The target was the uncharacterized protein AF_0758 from Archaeoglobus fulgidus.

Target sequence: NTMTEDMKRSVMSQSLEQSFKKIQYIIHSVSFGEVPSQAVEIELQGGTLTLDKSDPEFIVAFVNYTETNPSNLPCGRVPNSVPLCINLSTGRLYTACTHTGYNFSACTLNHTIGKIVYRYKDWFLTLEAGSVFSKYSNQDYSKLLYEPRILYNATLSTPGKRFLVMTIPLLDGELSIGGSGRFRFVLNEGNSNVSLISVSNLGQDFNDAYVILRGTENKDAWCRFFERSGDVFNTTLDDTKTSYRRCSNSENAMASIKLSNVHEIIVIFRQVLFST

Starting binder sequence: SDRYEIRVRTNDPRLARLIALEIQYLAFQMGYEVTWVIEGDEVRIRFRGDPDELEEFLDAIRYIAQRYAMRLAWYFGKPTPEITVTVHTEDS

Predicted starting complex, target first:
Amino acid sequence: NTMTEDMKRSVMSQSLEQSFKKIQYIIHSVSFGEVPSQAVEIELQGGTLTLDKSDPEFIVAFVNYTETNPSNLPCGRVPNSVPLCINLSTGRLYTACTHTGYNFSACTLNHTIGKIVYRYKDWFLTLEAGSVFSKYSNQDYSKLLYEPRILYNATLSTPGKRFLVMTIPLLDGELSIGGSGRFRFVLNEGNSNVSLISVSNLGQDFNDAYVILRGTENKDAWCRFFERSGDVFNTTLDDTKTSYRRCSNSENAMASIKLSNVHEIIVIFRQVLFST
Amino acid sequence: SDRYEIRVRTNDPRLARLIALEIQYLAFQMGYEVTWVIEGDEVRIRFRGDPDELEEFLDAIRYIAQRYAMRLAWYFGKPTPEITVTVHTEDS
Repeated sequence: NTMTEDMKRSVMSQSLEQSFKKIQYIIHSVSFGEVPSQAVEIELQGGTLTLDKSDPEFIVAFVNYTETNPSNLPCGRVPNSVPLCINLSTGRLYTACTHTGYNFSACTLNHTIGKIVYRYKDWFLTLEAGSVFSKYSNQDYSKLLYEPRILYNATLSTPGKRFLVMTIPLLDGELSIGGSGRFRFVLNEGNSNVSLISVSNLGQDFNDAYVILRGTENKDAWCRFFERSGDVFNTTLDDTKTSYRRCSNSENAMASIKLSNVHEIIVIFRQVLFST
Repeated sequence: SDRYEIRVRTNDPRLARLIALEIQYLAFQMGYEVTWVIEGDEVRIRFRGDPDELEEFLDAIRYIAQRYAMRLAWYFGKPTPEITVTVHTEDS
């Protein structure tokens, strides 16, 4: 009367995936103040659930390809941004653009946004940037289960204008639980660590904007998500050495998208705190 | 099934974009397929369903729009914009 191991894994994975869908919803509800706090109960079924605050980084960069000194950029037009040099193939940030021809001056928004990871043997569920991914350790790719709150206007109401809206939770606090049985943790509204950007007509000062997720184990799934949007974002074909590259380069652990001719970008970062 | 166009006038184009994002997500959670466009400060949403489903969706839309109007007013230091939700039948 013993279930096969395959049937047990299927039931377990469906249960945990549904739990992560609920967690995704609660993170959004708490991050936008629909409720200040909400408890979550979860059956971990022998796995572990941890908050990793060290990865990934979420970067929004407004790039000027010809300015060699980032401090000359009008970063006041991009609230809360920092004038830095960015390497567009790695997403790495520097204080100066000396010594290379592929590093560019940018007004940058950079946050380490964190992730929660469920692990059972070789199977991982990850919630990062408001998205849920499933991955097995022996595979180079992951599956996007539940999409992020990132909206790109696929239907232009004004010719030649596009917009991007993003709401990205910043995960902080403490979560490290594991074993069999039912576990409880609490999600709380964080401090007012919010970046709101509404920018229009930046082409005079900046050539392109980039959205970069750096330090992710789910780069292929992120890239596929961005590629579904990429044909709409990329109205001018770029050469293959920029952020529009397919994310087959595992050494960088990076997914990115180039945004040309974007009229308006609205980005909201909201902190959510885990406690046990 | 009947076809409707739901129009959400926000009086703030930034609010319209944020509301469109939340409506897309709401529709997914409720199991509805919708399409939408944004015209300035107005979100126009095509919805197919029966009248009970429409009322359920409209109630959810009104709640979300009100909450986001309050949040955006606070974030941008502006008065809370008035939100108007209207419904139009699409078929002839």

All structures and effects on binding described here came from computation rather than experiment.

## Round 1: R14K/E39H

The double replacement R14K/E39H lowered predicted affinity, and the starting design remained the current lead. It kept a positive charge at position 14 in the binder's first helix and removed a negative one at position 39 in its second strand. Neither design could be placed reliably on the target, so contacts offered no explanation.

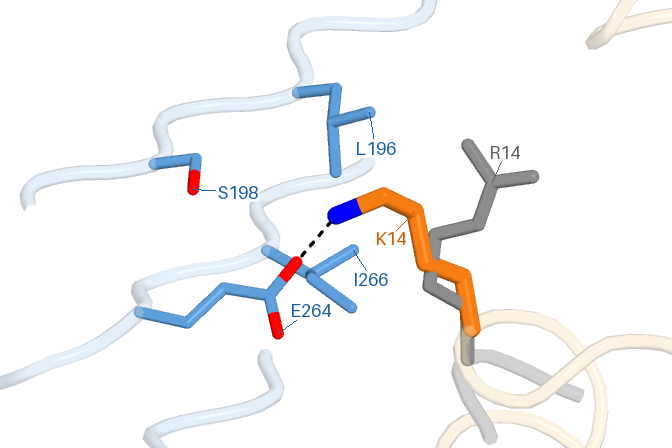
R14K, with the old side chain in gray, the new one in orange, and target residues L196, S198, E264 and I266 in blue. In every panel, a dashed line is a polar contact in that particular model; the text counts only contacts that most of the models share.

## Round 2: L21K/F28H

L21K/F28H was inferior to the starting design by the score. Two hydrophobic side chains on the first helix became charged or polar, which may have removed useful nonpolar surface. The binding geometry was still uncertain, however, and the two effects could not be separated.

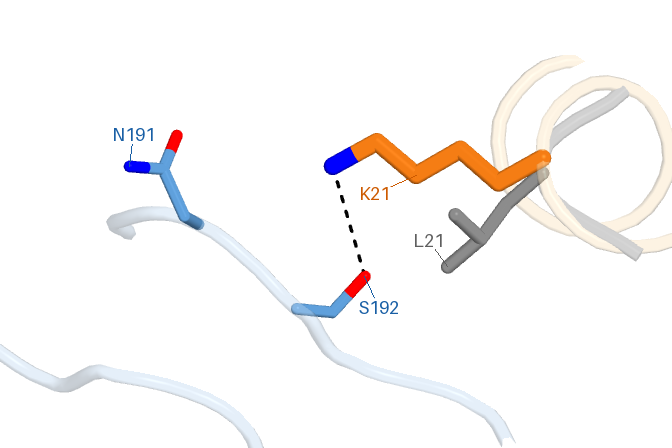
L21K near target N191 and S192, with the old binder laid onto the new pose.

## Round 3: F28Y/F76L

With F28Y/F76L, the modelled interaction grew stronger, and this variant became the current lead. It also settled into a well-defined position on the target. Binder Y28, on the first helix, rested against target E147 and hydrogen-bonded to its backbone, something phenylalanine has no hydroxyl to do. Binder L76, on the second helix, made no consistent contact. The hydroxyl was thus a plausible source of the gain, although neither replacement was tested alone.

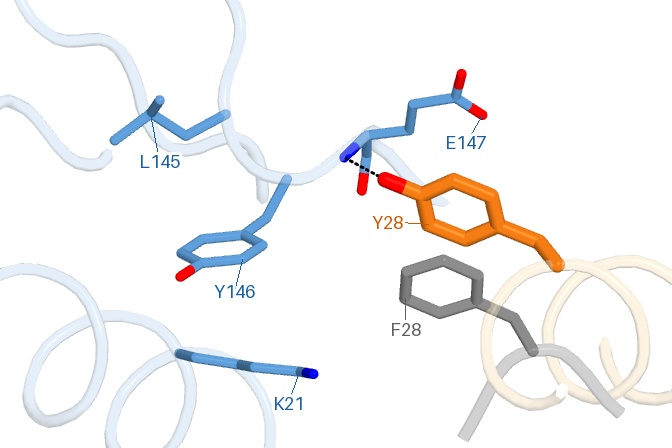
F28Y with target K21, L145, Y146 and E147.

## Round 4: Y25F

Predicted affinity was lower after Y25F. In the current lead, Y25 of the binder's first helix lay against target E147 and R149, forming hydrogen bonds with target Q24 and the E147 backbone. Phenylalanine retained the ring without the hydroxyl, and the variant had no dependable placement. This suggested that the hydrogen bonds helped to locate the helix.

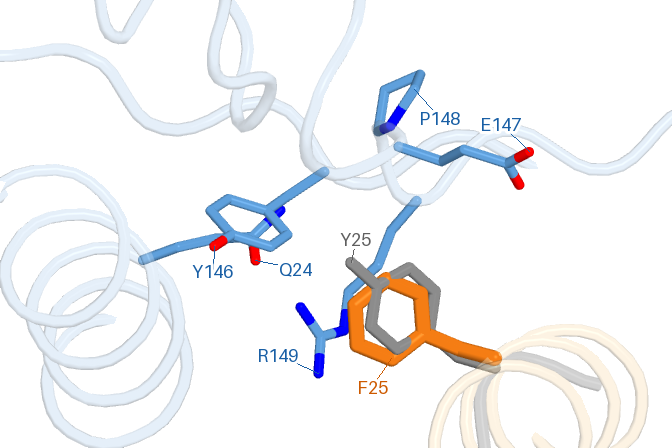
Y25F beside target Q24, Y146, E147, P148 and R149.

## Round 5: Y68H/L76F

Y68H/L76F, both in the binder's second helix, weakened the modelled interaction. Binder Y68 had leaned on target F32, whereas L76 had no regular partner; afterwards the whole arrangement was uncertain. The smaller, more polar histidine may have suited that aromatic neighbour less well, but the return to phenylalanine at position 76 could also have been responsible.

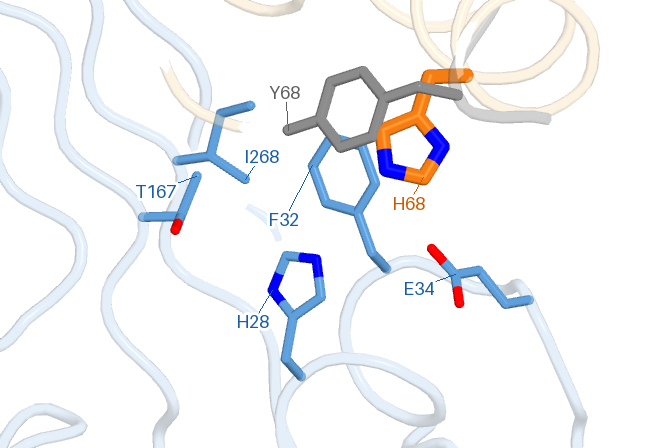
Y68H with target H28, F32, E34, T167 and I268.

## Round 6: Q29K/L76F

The pair Q29K/L76F was far inferior by the score. Neither Q29 on the binder's first helix nor L76 on its second had touched the target consistently, and the variant could not be positioned with confidence, so contacts left the large loss unexplained. L76F was shared with the previous round, which cast suspicion on it without isolating its effect.

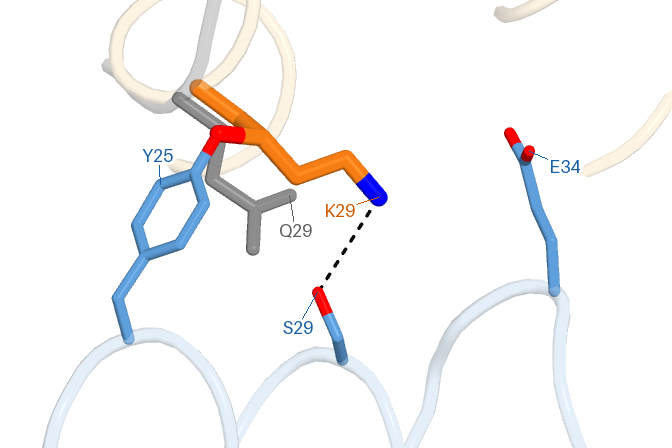
Q29K with target Y25, S29 and E34, the old binder superimposed on the new pose.

## Round 7: M70R

Predicted affinity was much higher with M70R, which was carried into the current lead. The methionine, on the binder's second helix, had made no lasting contact. Arginine lay against target E34 and formed a salt bridge with it, its length and positive charge apparently well matched to this acidic loop residue.

Nearby contacts shifted as well. Binder R67 gave up its own salt bridge to E34 and hydrogen-bonded to target Y25 and S29, while binder Y68 also gained a bond to S29. The benefit may have come from this wider rearrangement as well as the new ion pair.

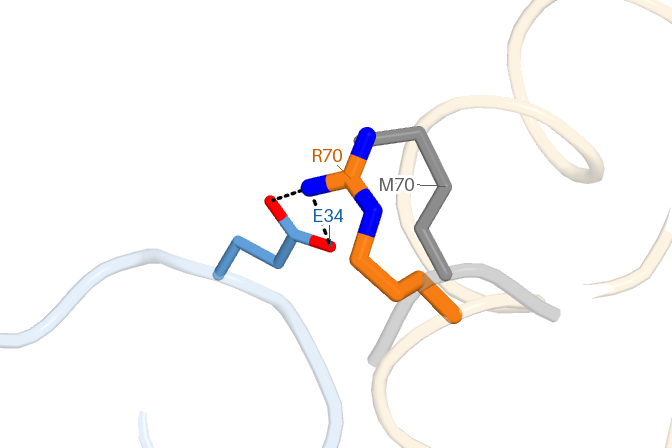
M70R and target E34.

## Round 8: W36I

W36I left predicted affinity about the same and was not retained. On the binder's second strand, tryptophan had covered target L151, N153 and F163. Isoleucine instead met target A154, and its backbone hydrogen-bonded to that of T155. Binder Q24 also gained bonds to the backbone of target I150 and Y152. The new contacts seemed roughly to offset the loss of the large ring.

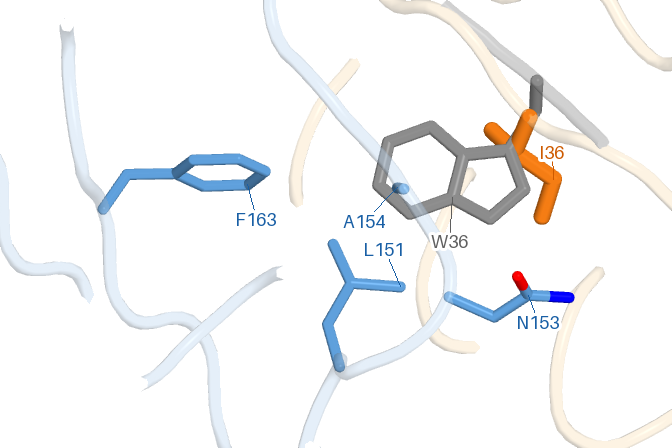
W36I among target L151, N153, A154 and F163.

## Round 9: L72Y

The modelled interaction became weaker with L72Y. Leucine on the binder's second helix had touched only target F32, and tyrosine extended that reach to T167 and I268. Other contacts appeared too, including a salt bridge from binder E39 to target K161. However, binder L18 lost its contact with target I266, and binder Y28 and R67 lost hydrogen bonds to target E147 and Y25, respectively. The larger ring may have shifted the binder, adding local contact at the expense of overall fit.

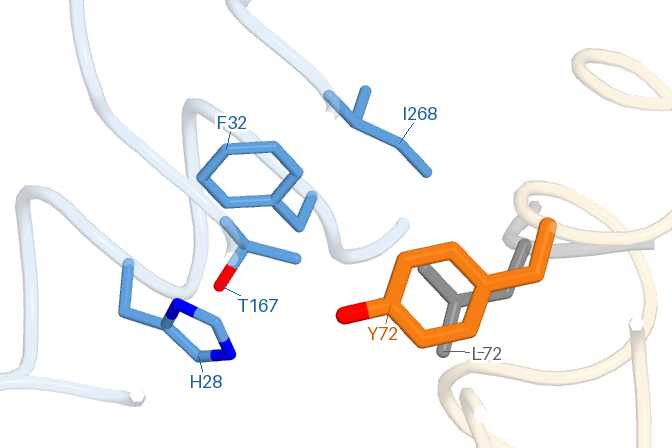
L72Y with target H28, F32, T167 and I268.

## Round 10: W36M

By the score, W36M was about level with the current lead, which stayed in place. Methionine only grazed target L151 and T235, giving up the broader coverage of tryptophan. Elsewhere, binder R17, Y28 and V34 picked up contacts with target E264, F233 and T235, respectively, while binder Y68 no longer pressed against target S29. Again the large ring appeared dispensable.

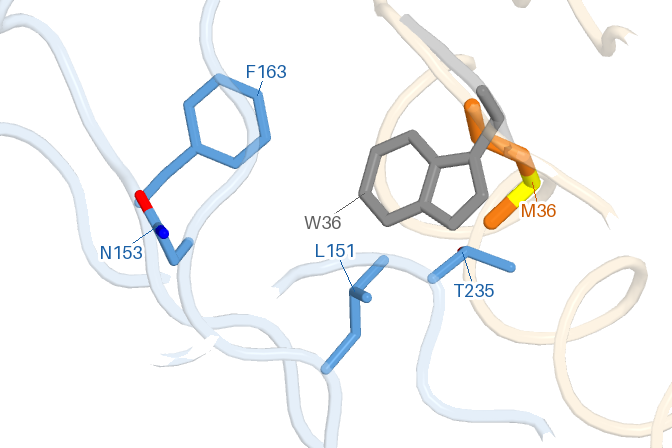
W36M near target L151, N153, F163 and T235.

## Round 11: W36L

W36L raised predicted affinity and joined the current lead. Leucine exchanged the tryptophan's contacts for one with target A154 and a backbone hydrogen bond to T155. Binder Q24 bonded to the backbone of target I150 and Y152, and binder R17 met target E264. The salt bridge from binder E22 to target R149 was lost, as were the bonds from binder R67 to target Y25 and S29.

A smaller side chain may have let the two backbones pair, but isoleucine had made much the same contacts without a gain. Leucine branches farther from the backbone and perhaps fitted more easily; the contacts alone did not explain the difference.

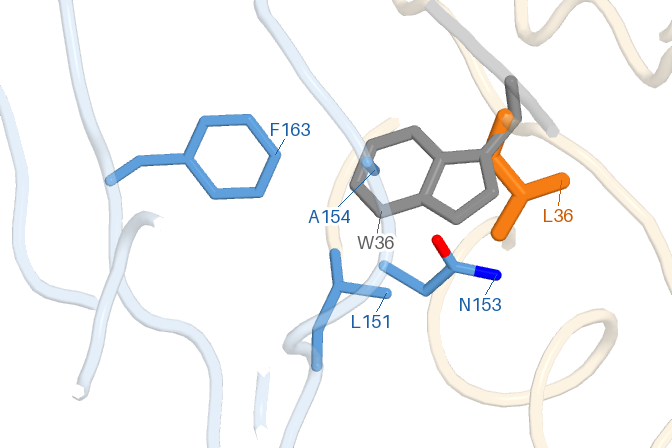
W36L with target L151, N153, A154 and F163.

## Round 12: R71Y

R71Y made the modelled interaction much weaker. Arginine on the binder's second helix had lain across target F32 and G33 and formed a salt bridge with E189, despite the nearby positive charge of target R270. Tyrosine kept the F32 contact and hydrogen-bonded to R270, but could not supply the ion pair. That pairing probably mattered more than relief from charge repulsion, although losses elsewhere, including the bond from binder R14 to target S198, may have contributed.

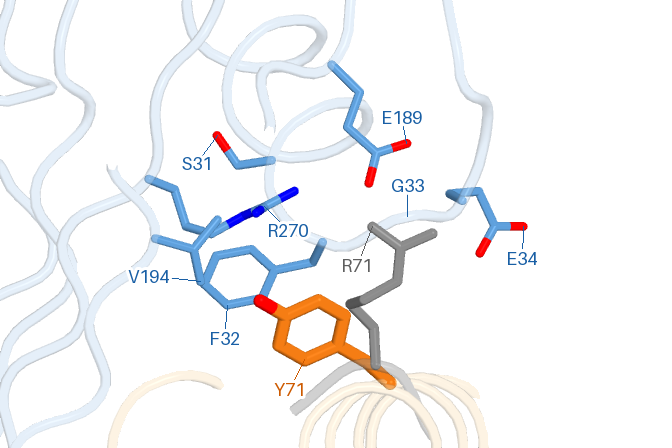
R71Y among target F32, G33, E34, E189 and R270.

## Round 13: R14T/L21V

Predicted affinity fell sharply with R14T/L21V, which shortened two side chains on the binder's first helix. R14 had hydrogen-bonded to target S198 and rested on I266, whereas threonine merely brushed I197 and I266. Binder L21 had nestled among target R149, I150, L151, V165, M166 and T167, of which valine reached only R149, L151 and V165. Binder L18 also lost contact with target V165 and I266. Side-chain reach appeared important along this largely hydrophobic surface, though neither replacement could be blamed individually.

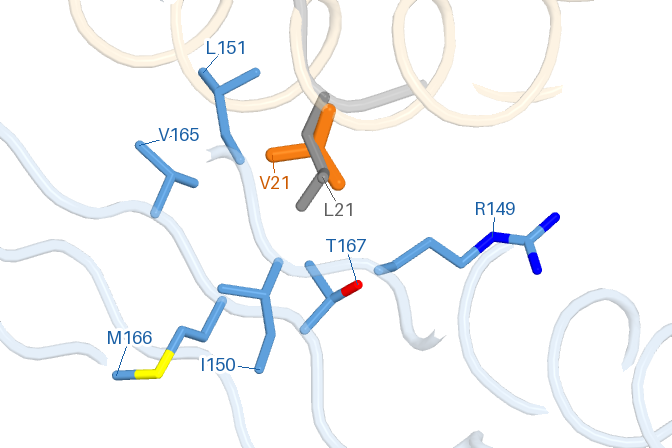
L21V with target R149, I150, L151, V165, M166 and T167.

## Round 14: Y28H

The modelled interaction was essentially unchanged by Y28H, and the current lead kept its tyrosine. Binder Y28 had hydrogen-bonded to the backbone of target L145 and E147; histidine still lay against E147 and bonded to it. Elsewhere, binder E22 regained its salt bridge with target R149, while binder R14 and Q24 lost hydrogen bonds. Either polar ring seemed acceptable here. That pointed toward L21K as the costly part of round 2, though the background sequence had differed.

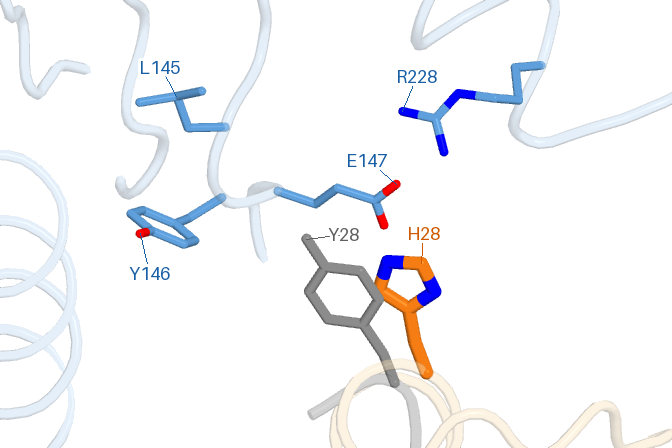
Y28H beside target L145, Y146, E147 and R228.

## The final design and the target's preferences

The best design was the lead from round 11. It carried F28Y/W36L/M70R/F76L, had a confidently modelled interface, and was far superior to the start by the score.

Final binder sequence: SDRYEIRVRTNDPRLARLIALEIQYLAYQMGYEVTLVIEGDEVRIRFRGDPDELEEFLDAIRYIAQRYARRLAWYLGKPTPEITVTVHTEDS

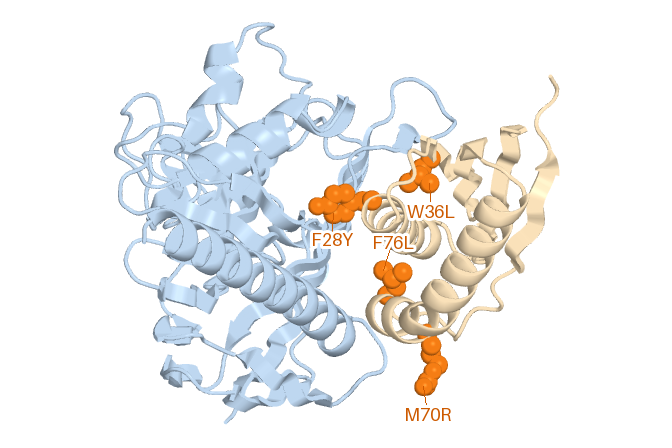
The whole final complex, with the target in pale blue, the binder in pale orange and the side chains that differ from the start as orange spheres.

On the binder's first helix, the predictions favored hydrophobic L18 and L21 against the target surface around V165, flanked by long polar side chains at R14, R17 and Q24. They also favored rings able to hydrogen-bond near target E147: tyrosine at binder position 25, and tyrosine or histidine at 28. On the second strand, leucine was the preferred residue tried at 36, where it and I38 paired with the target backbone at T155 and S157. On the second helix, Y68, L72 and Y75 surrounded target F32, L76 touched target L196, and arginines at 70 and 71 matched the negative charges of target E34 and E189. Several of these roles rested on modelled contacts alone.

The predictions argued against removing the hydroxyl at binder position 25 or placing tyrosine at 71 or 72. Less directly, since these were tested only in pairs, they disfavored shorter side chains at 14 and 21, a charge at 21, and phenylalanine at 76.